Biochemist: The target is a Pichiaceae cytochrome b5 heme-binding domain-containing protein: MYIAIKGTVFDVSHNQAAYGVGKGYHVFVGKDASRALGKSSLKPEDTSPDISWDYSTLTEKQLKVLDDWFTFFSNRYNIVGHVSDLPIKKKT
The starting nanobody is: QVQLQESGGGLVQAGGSLRLSCAASGSISRPSLMGWYRQAPGKQREFVAISLLRGTHVAGSVKGRFTISRDNAKNTVYLQMNSLEPEDTAVYYCNVESRGDDYWGQGTQVTVSA

Co-folded model of the target and the binder:
């Protein structure tokens, strides 16, 4: 299971409780979740694969939230590559 | 248009050091993420190091040998590579990410001879 943040791809496979099929954050799997994480939102308008990567409209507070999530992921999950090289939905 | 100017690659003997630079210019404001990936012949491109506006992260295989830093006034990221080994031989790519858009440099060759 892969999740991307700011184009950086993390392997979250060992955390089935959070990201497994049917779990609350499974909606992020296979996507760049930057928009949703920065906004703290699970709404379809923030998690759809065609928009979830686009965090260009985040406020400065939301950008700090997003960077805190990046740091959290970096401390807990392995970085396995970039969205340009891995099967992450970005523009479909 | 966004332009990435990479420099600092070359040939070095094992145990040596190099410093890579990547400057972002053009229609780009302050990048939120600047970093480095590398691709050795016959291998997939792999993560090396990333710098956010606050915080840095490096791959385990280069931790303690490589240091990433950035100069936000110049939109420039640096990769200091110490204690180089032949397995560090690769094309090193600068990656800049801003507001959801990704940009890549042309790559700079680093060759470490035994």
């Amino acid at each position: 299971m892969y999740i991307a943040i700011k184009g950086t791809v993390f392997d979250v496979s060992h955390n089935q409780a959070a990201y497994g099929v049917g779990k609350g954050y499974h909606v992020f799997v296979g996507k760049d979740a930057s928009r949703a994480l920065g906004k703290s939102s699970l709404k379809p308008e923030d998690t759809s694969p065609d928009i979830s990567w686009d965090y260009s409209t985040l406020t400065e507070k939301q950008l700090k939230v997003l960077d805190d999530w990046f740091t959290f992921f970096s401390n807990r999950y392995n970085i396995v590559g970039h969205v340009s090289d891995l099967p992450i939905k970005k523009k479909t | 248009q966004v332009q990435l100017q990479e420099s600092g690659g070359g040939l070095v003997q094992a145990g040596g050091s190099l410093r890579l630079s990547c400057a972002a210019s053009g229609s780009i404001s302050r990048p939120s993420l600047m970093g480095w990936y590398r691709q050795a012949p016959g291998k997939q491109r792999e993560f090396v190091a990333i710098s956010l506006l606050r915080g840095t992260h490096v791959a385990g295989s280069v931790k303690g040998r490589f240091t990433i830093s950035r100069d936000n006034a110049k939109n420039t990221v640096y990769l200091q590579m110490n204690s180089l080994e032949p397995e560090d031989t690769a094309v090193y790519y600068c990656n800049v990410e801003s507001r959801g858009d990704d940009y890549w440099g042309q790559g700079t060759q680093v060759t470490v001879s035994a």
Where do they meet?

Structural biologist: Numbering each chain sequentially, the binder's CDR2 lies on the target helix carrying Asp67, Phe70 and Ser74. CDR1 and CDR3 reach target Lys6 and Tyr55, and the framework covers target Ile79 to Asp85. All structures and outcomes here are computed, not measured.

Biochemist: Does the first step, L52M/R99V, leave binding better or worse?

Structural biologist: Far worse, by prediction. Binder Leu52 in CDR2 rests on target Asp67 and Phe70, while Arg99 in CDR3 makes a backbone hydrogen bond to target Tyr55. The variant cannot be placed reliably, and neither replacement can be singled out. The start remains the working design.

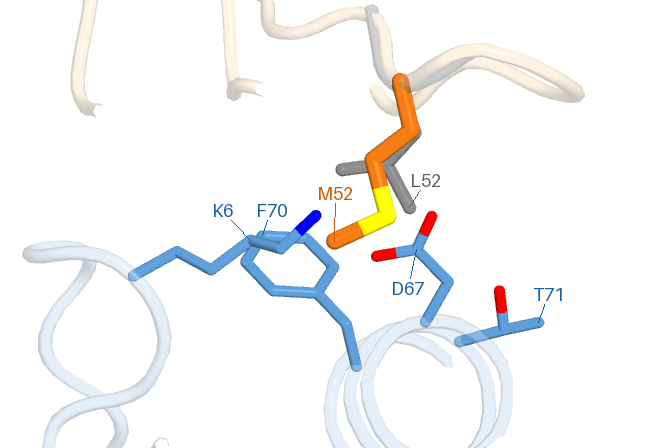
L52M overlaid on the earlier pose near target Asp67 and Phe70, with the old side chain gray, the new orange and target residues blue. Dashes in these pictures mark polar contacts in a single prediction; the description keeps to bonds found in a majority of the models.

Biochemist: Does L52P/R99S make a better binder?

Structural biologist: The prediction says yes, so this becomes the working design. Binder Pro52 keeps target Phe70 but leaves Asp67, and Ser99 keeps the backbone bond to target Tyr55 but leaves Ser56. Binder Ser32 also loses Tyr55, and Ile50 and His57 lose Phe70, so these contacts don't explain the gain. Proline may stiffen CDR2 usefully, though the replacements come together.

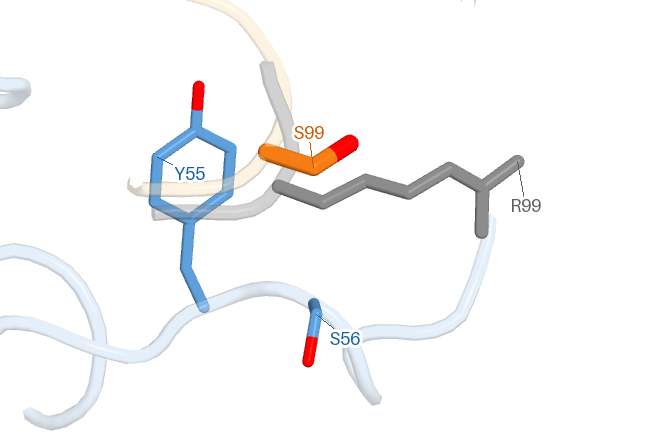
R99S beside target Tyr55 and Ser56.

Biochemist: With P52F, does it still hold on as well?

Structural biologist: No, its predicted hold is much weaker, with no trustworthy pose. An aromatic ring might seem a natural partner for target Phe70, but it probably needs more room than binder Pro52, and it frees the backbone.

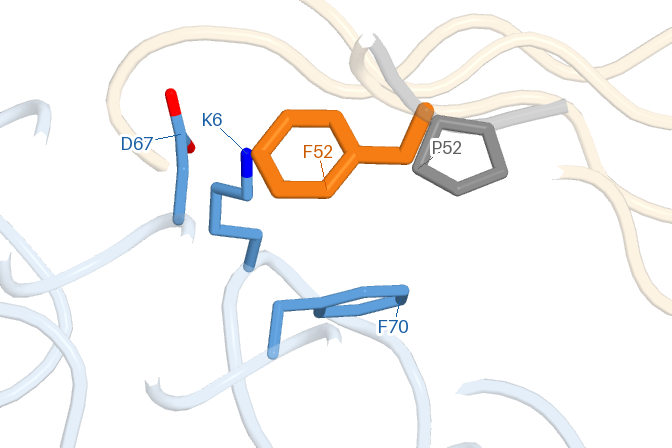
P52F overlaid on the earlier pose near target Lys6, Asp67 and Phe70.

Biochemist: Does L33W/D102N enhance binding?

Structural biologist: No, predicted binding drops sharply. In CDR1, binder Trp33 keeps leucine's contacts with target Lys6 and Phe70 and adds Asp67. In CDR3, Asn102 hydrogen-bonds to target His82 as aspartate does. Other contacts form, but binder Arg45 loses target Ser84 and Ile50 loses Thr8. Added bulk or lost charge could be responsible.

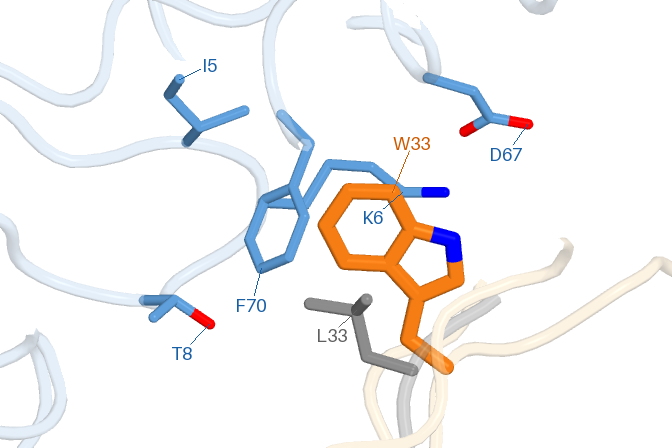
L33W among target Lys6, Thr8, Asp67 and Phe70.

Biochemist: What is the impact of R54L/G100Y?

Structural biologist: Computed binding strength falls steeply, and no dependable complex emerges. Binder Arg54 in CDR2 forms a salt bridge with target Asp68, which leucine cannot supply. Gly100 in CDR3 only grazes target Trp53 and Tyr55, but tyrosine there may crowd the loop.

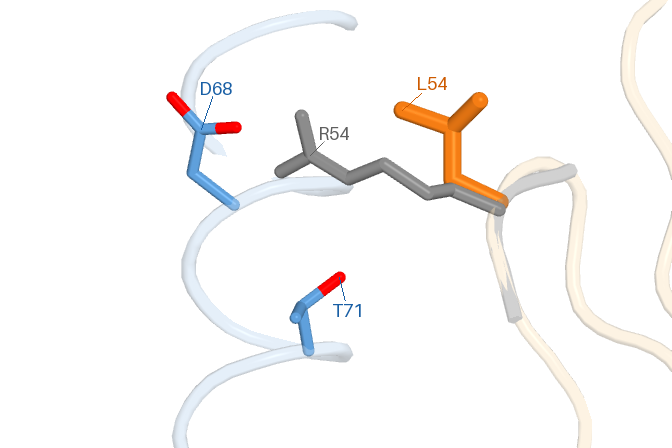
R54L overlaid on the earlier pose near target Asp68 and Thr71.

Biochemist: Tell me whether H57L/S99K is better or worse than the working design.

Structural biologist: Much worse in the prediction, with no convincing placement. Binder His57 in CDR2 lies against target Ser74, a polar neighbour that leucine may suit poorly. Lysine could in principle keep binder Ser99's backbone bond, but its own effect is unknown.

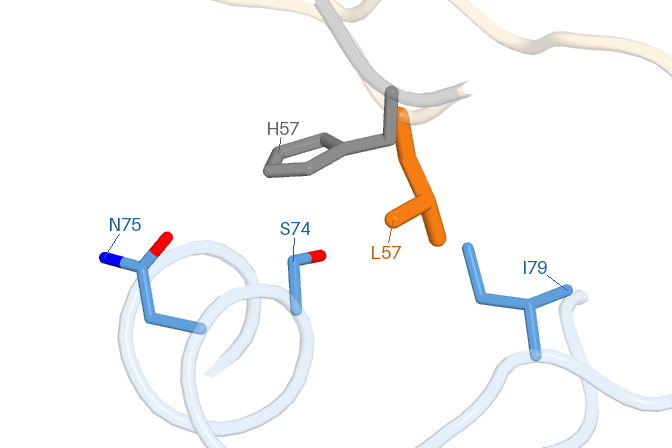
H57L overlaid on the earlier pose near target Ser74, Asn75 and Ile79.

Biochemist: Is L53G an improvement?

Structural biologist: No, it is predicted to be far worse, and the pose becomes uncertain. Binder Leu53 only brushes target Asp67, so direct contact hardly explains this. Glycine may make CDR2 too flexible.

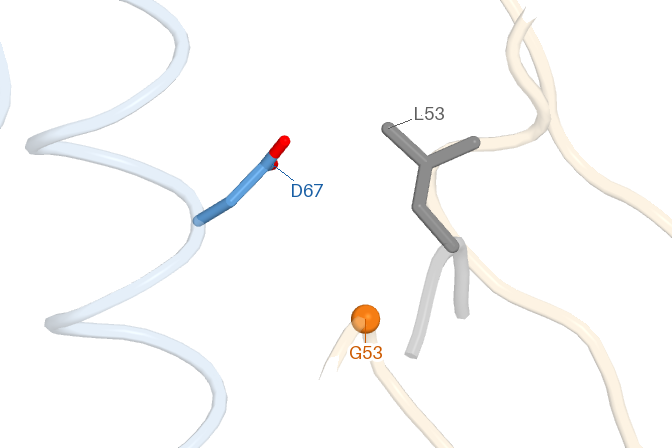
L53G beside target Asp67.

Biochemist: Does the S99A/G100D variant keep its grip?

Structural biologist: No, the expected grip is much poorer, without a credible pose. Alanine removes binder Ser99's hydroxyl, although the bond to target Tyr55 uses the backbone. Aspartate at binder position 100 adds charge and restricts a loop that may need glycine's freedom.

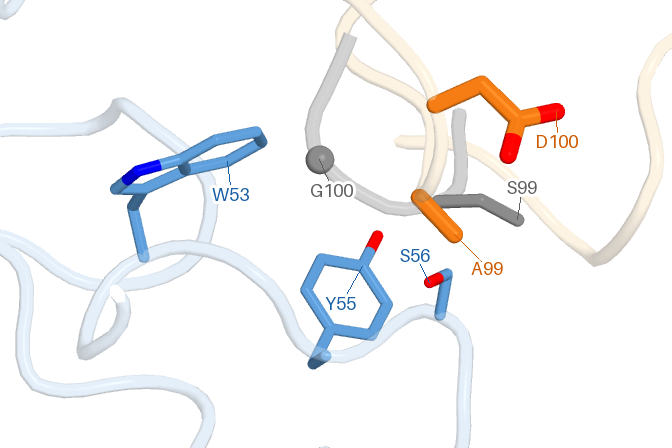
S99A/G100D overlaid on the earlier pose near target Trp53, Tyr55 and Ser56.

Biochemist: Does S99R strengthen binding?

Structural biologist: Yes, predicted binding improves, and this becomes the working design. Binder Arg99 keeps the backbone bond to target Tyr55 and adds a salt bridge to Glu60, a likely source of the gain. Binder Arg54 also picks up a hydrogen bond to target Thr71. Since this restores the original arginine, the earlier improvement points to proline.

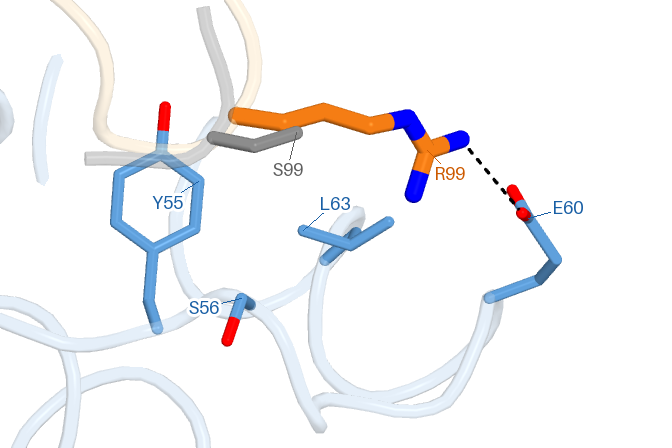
S99R near target Tyr55, Ser56, Glu60 and Leu63.

Biochemist: How does P52V/L53D affect binding strength?

Structural biologist: It decreases greatly in the modelling, leaving no reliable arrangement. Valine lacks the ring that binder Pro52 sets against target Phe70, and aspartate at binder position 53 may be repelled by target Asp67. Either could unsettle CDR2.

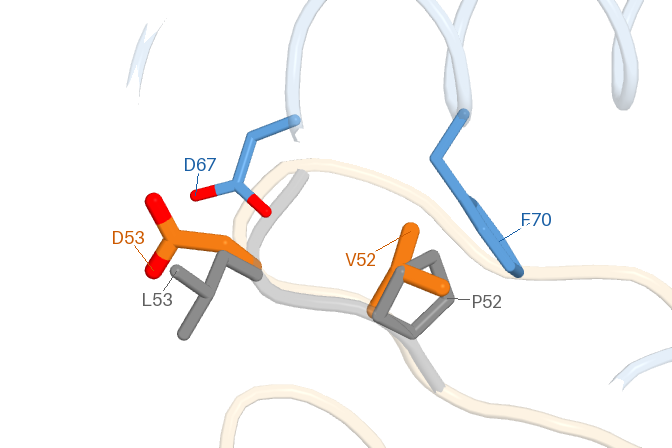
P52V/L53D overlaid on the earlier pose near target Asp67 and Phe70.

Biochemist: Is P52L/D102V better or worse?

Structural biologist: Far worse, as predicted, and the binder shifts position. Its Leu52 still touches target Phe70, and Val102 still touches His82, but without aspartate's hydrogen bond. Binder Leu33 loses target Lys6, while Arg45 and Arg54 lose their hydrogen bonds to Ser84 and Thr71. Both replacements may contribute.

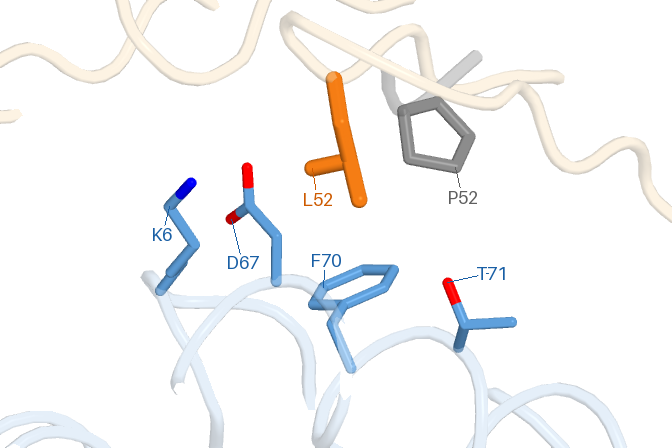
P52L near target Lys6, Asp67, Phe70 and Thr71.

Biochemist: Does H57L alone make a better binder?

Structural biologist: No, a much worse one by prediction, again with no secure pose. So this replacement can do the damage without S99K. Binder His57's flat, polar ring seems to fit beside target Ser74 in a way branched, nonpolar leucine does not.

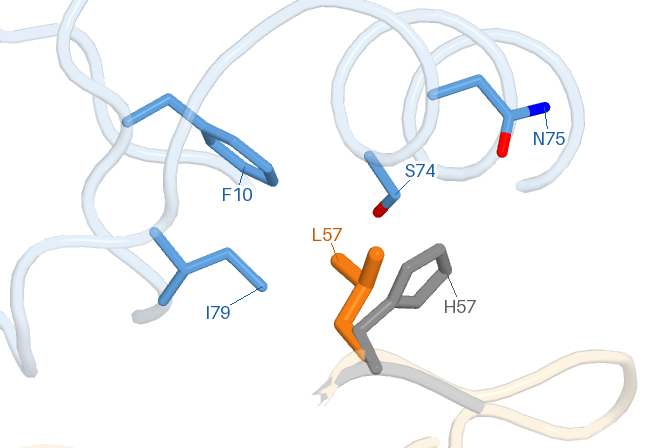
H57L overlaid on the earlier pose near target Phe10, Ser74, Asn75 and Ile79.

Biochemist: Does L53N/E97I hold the target as well as before?

Structural biologist: No, far less well in the prediction. Binder Asn53 gains a hydrogen bond to target Asp67. In CDR3, however, Glu97 lies against target Lys6 and hydrogen-bonds to Tyr55, whereas isoleucine only skims them. Binder Ile50 trades target Thr8 for Phe70 and Ile79, and Arg54 loses Thr71. Losing the carboxylate is a plausible cause, though not an isolated one.

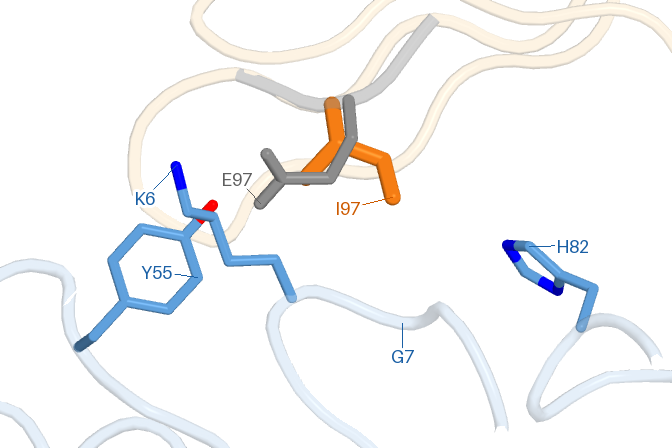
E97I near target Lys6, Gly7, Tyr55 and His82.

Biochemist: Does L53G/G100T enhance binding?

Structural biologist: No, it greatly reduces predicted binding, and the placement is unresolved. Binder Gly100 now makes a backbone hydrogen bond to target Tyr55, which threonine might distort. But L53G was already damaging alone, so we learn little about threonine.

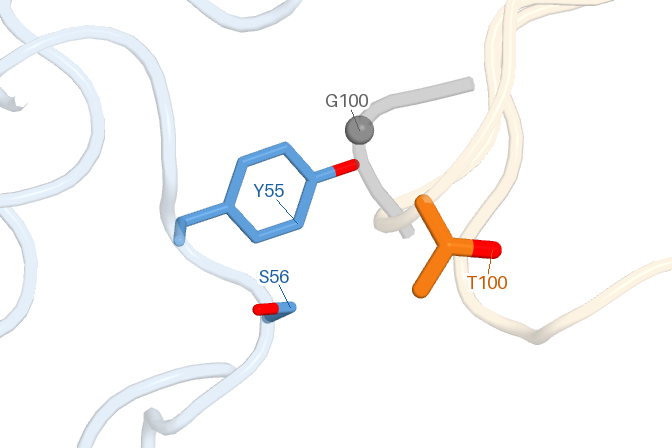
G100T overlaid on the earlier pose near target Tyr55 and Ser56.

Biochemist: What does S32A/G100Q do to binding strength?

Structural biologist: The computed strength plunges, with no believable pose. Binder Ser32 in CDR1 makes only glancing contact with target Lys6 and Tyr55, so I suspect the loss of Gly100's flexibility. Every variant replacing that glycine so far fares badly, though always with a second replacement.

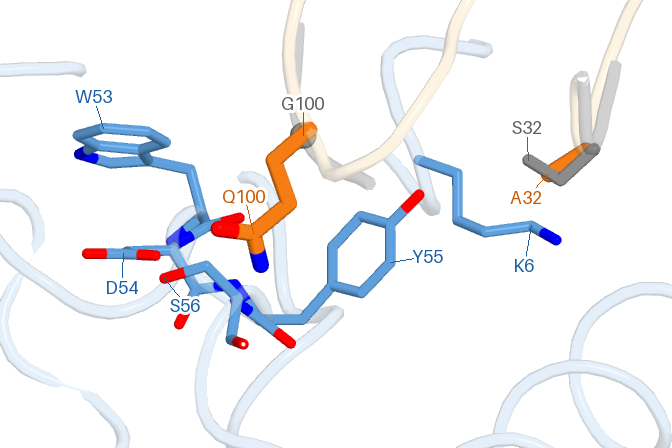
S32A/G100Q overlaid on the earlier pose near target Lys6, Trp53 and Tyr55.

Biochemist: Does R54Y leave binding better or worse?

Structural biologist: Far worse, the prediction says, and no pose is well supported. Binder Arg54 forms a salt bridge with target Asp68 and hydrogen-bonds to Thr71 and the Asp67 backbone. Tyrosine, like leucine, lacks the charge and the array of donors this acidic patch seems to need.

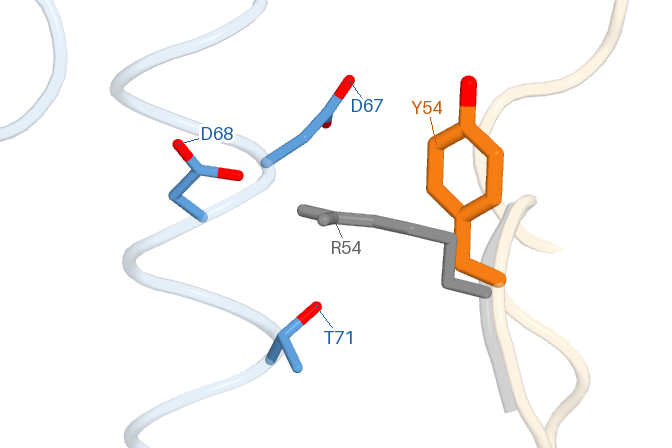
R54Y overlaid on the earlier pose near target Asp67, Asp68 and Thr71.

Biochemist: Which design comes out best overall?

Structural biologist: The working design from the S99R step: QVQLQESGGGLVQAGGSLRLSCAASGSISRPSLMGWYRQAPGKQREFVAISPLRGTHVAGSVKGRFTISRDNAKNTVYLQMNSLEPEDTAVYYCNVESRGDDYWGQGTQVTVSA
It differs from the start only by L52P and is predicted to bind better, with moderate confidence in the interface.

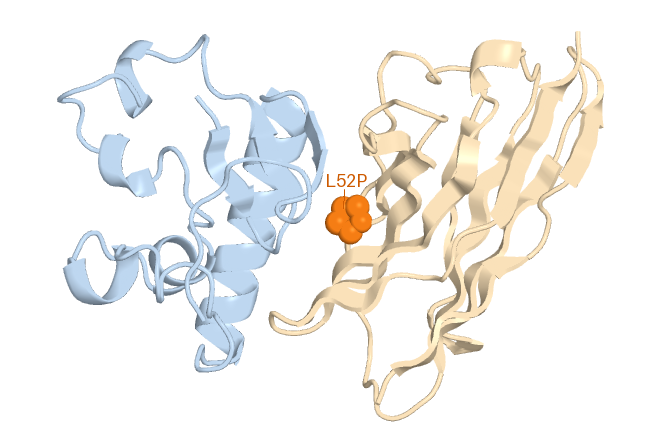
The final complex, with the target pale blue, the binder pale orange and the L52P side chain as orange spheres.

Biochemist: So what does this target want from a binder?

Structural biologist: In CDR2, the predictions favor compact, rigid Pro52 against target Phe70, leucine over glycine at 53, positively charged Arg54 facing target Asp68, and polar His57 beside target Ser74. In CDR3 they favor Arg99 reaching target Glu60. Paired replacements more tentatively support binder Leu33 on target Lys6 and Phe70, acidic Glu97 by target Lys6 and Tyr55, flexible Gly100 by Tyr55, and Asp102 on target His82.

The binder's framework, unchanged throughout, supplies the rest: Tyr37 and Trp104 on target His82, Phe47 on Ile79, and Arg45 paired with Asp85. The predictions argue against added bulk near target Phe70, a loosened CDR2, and swapping charged or polar partners for hydrophobic ones.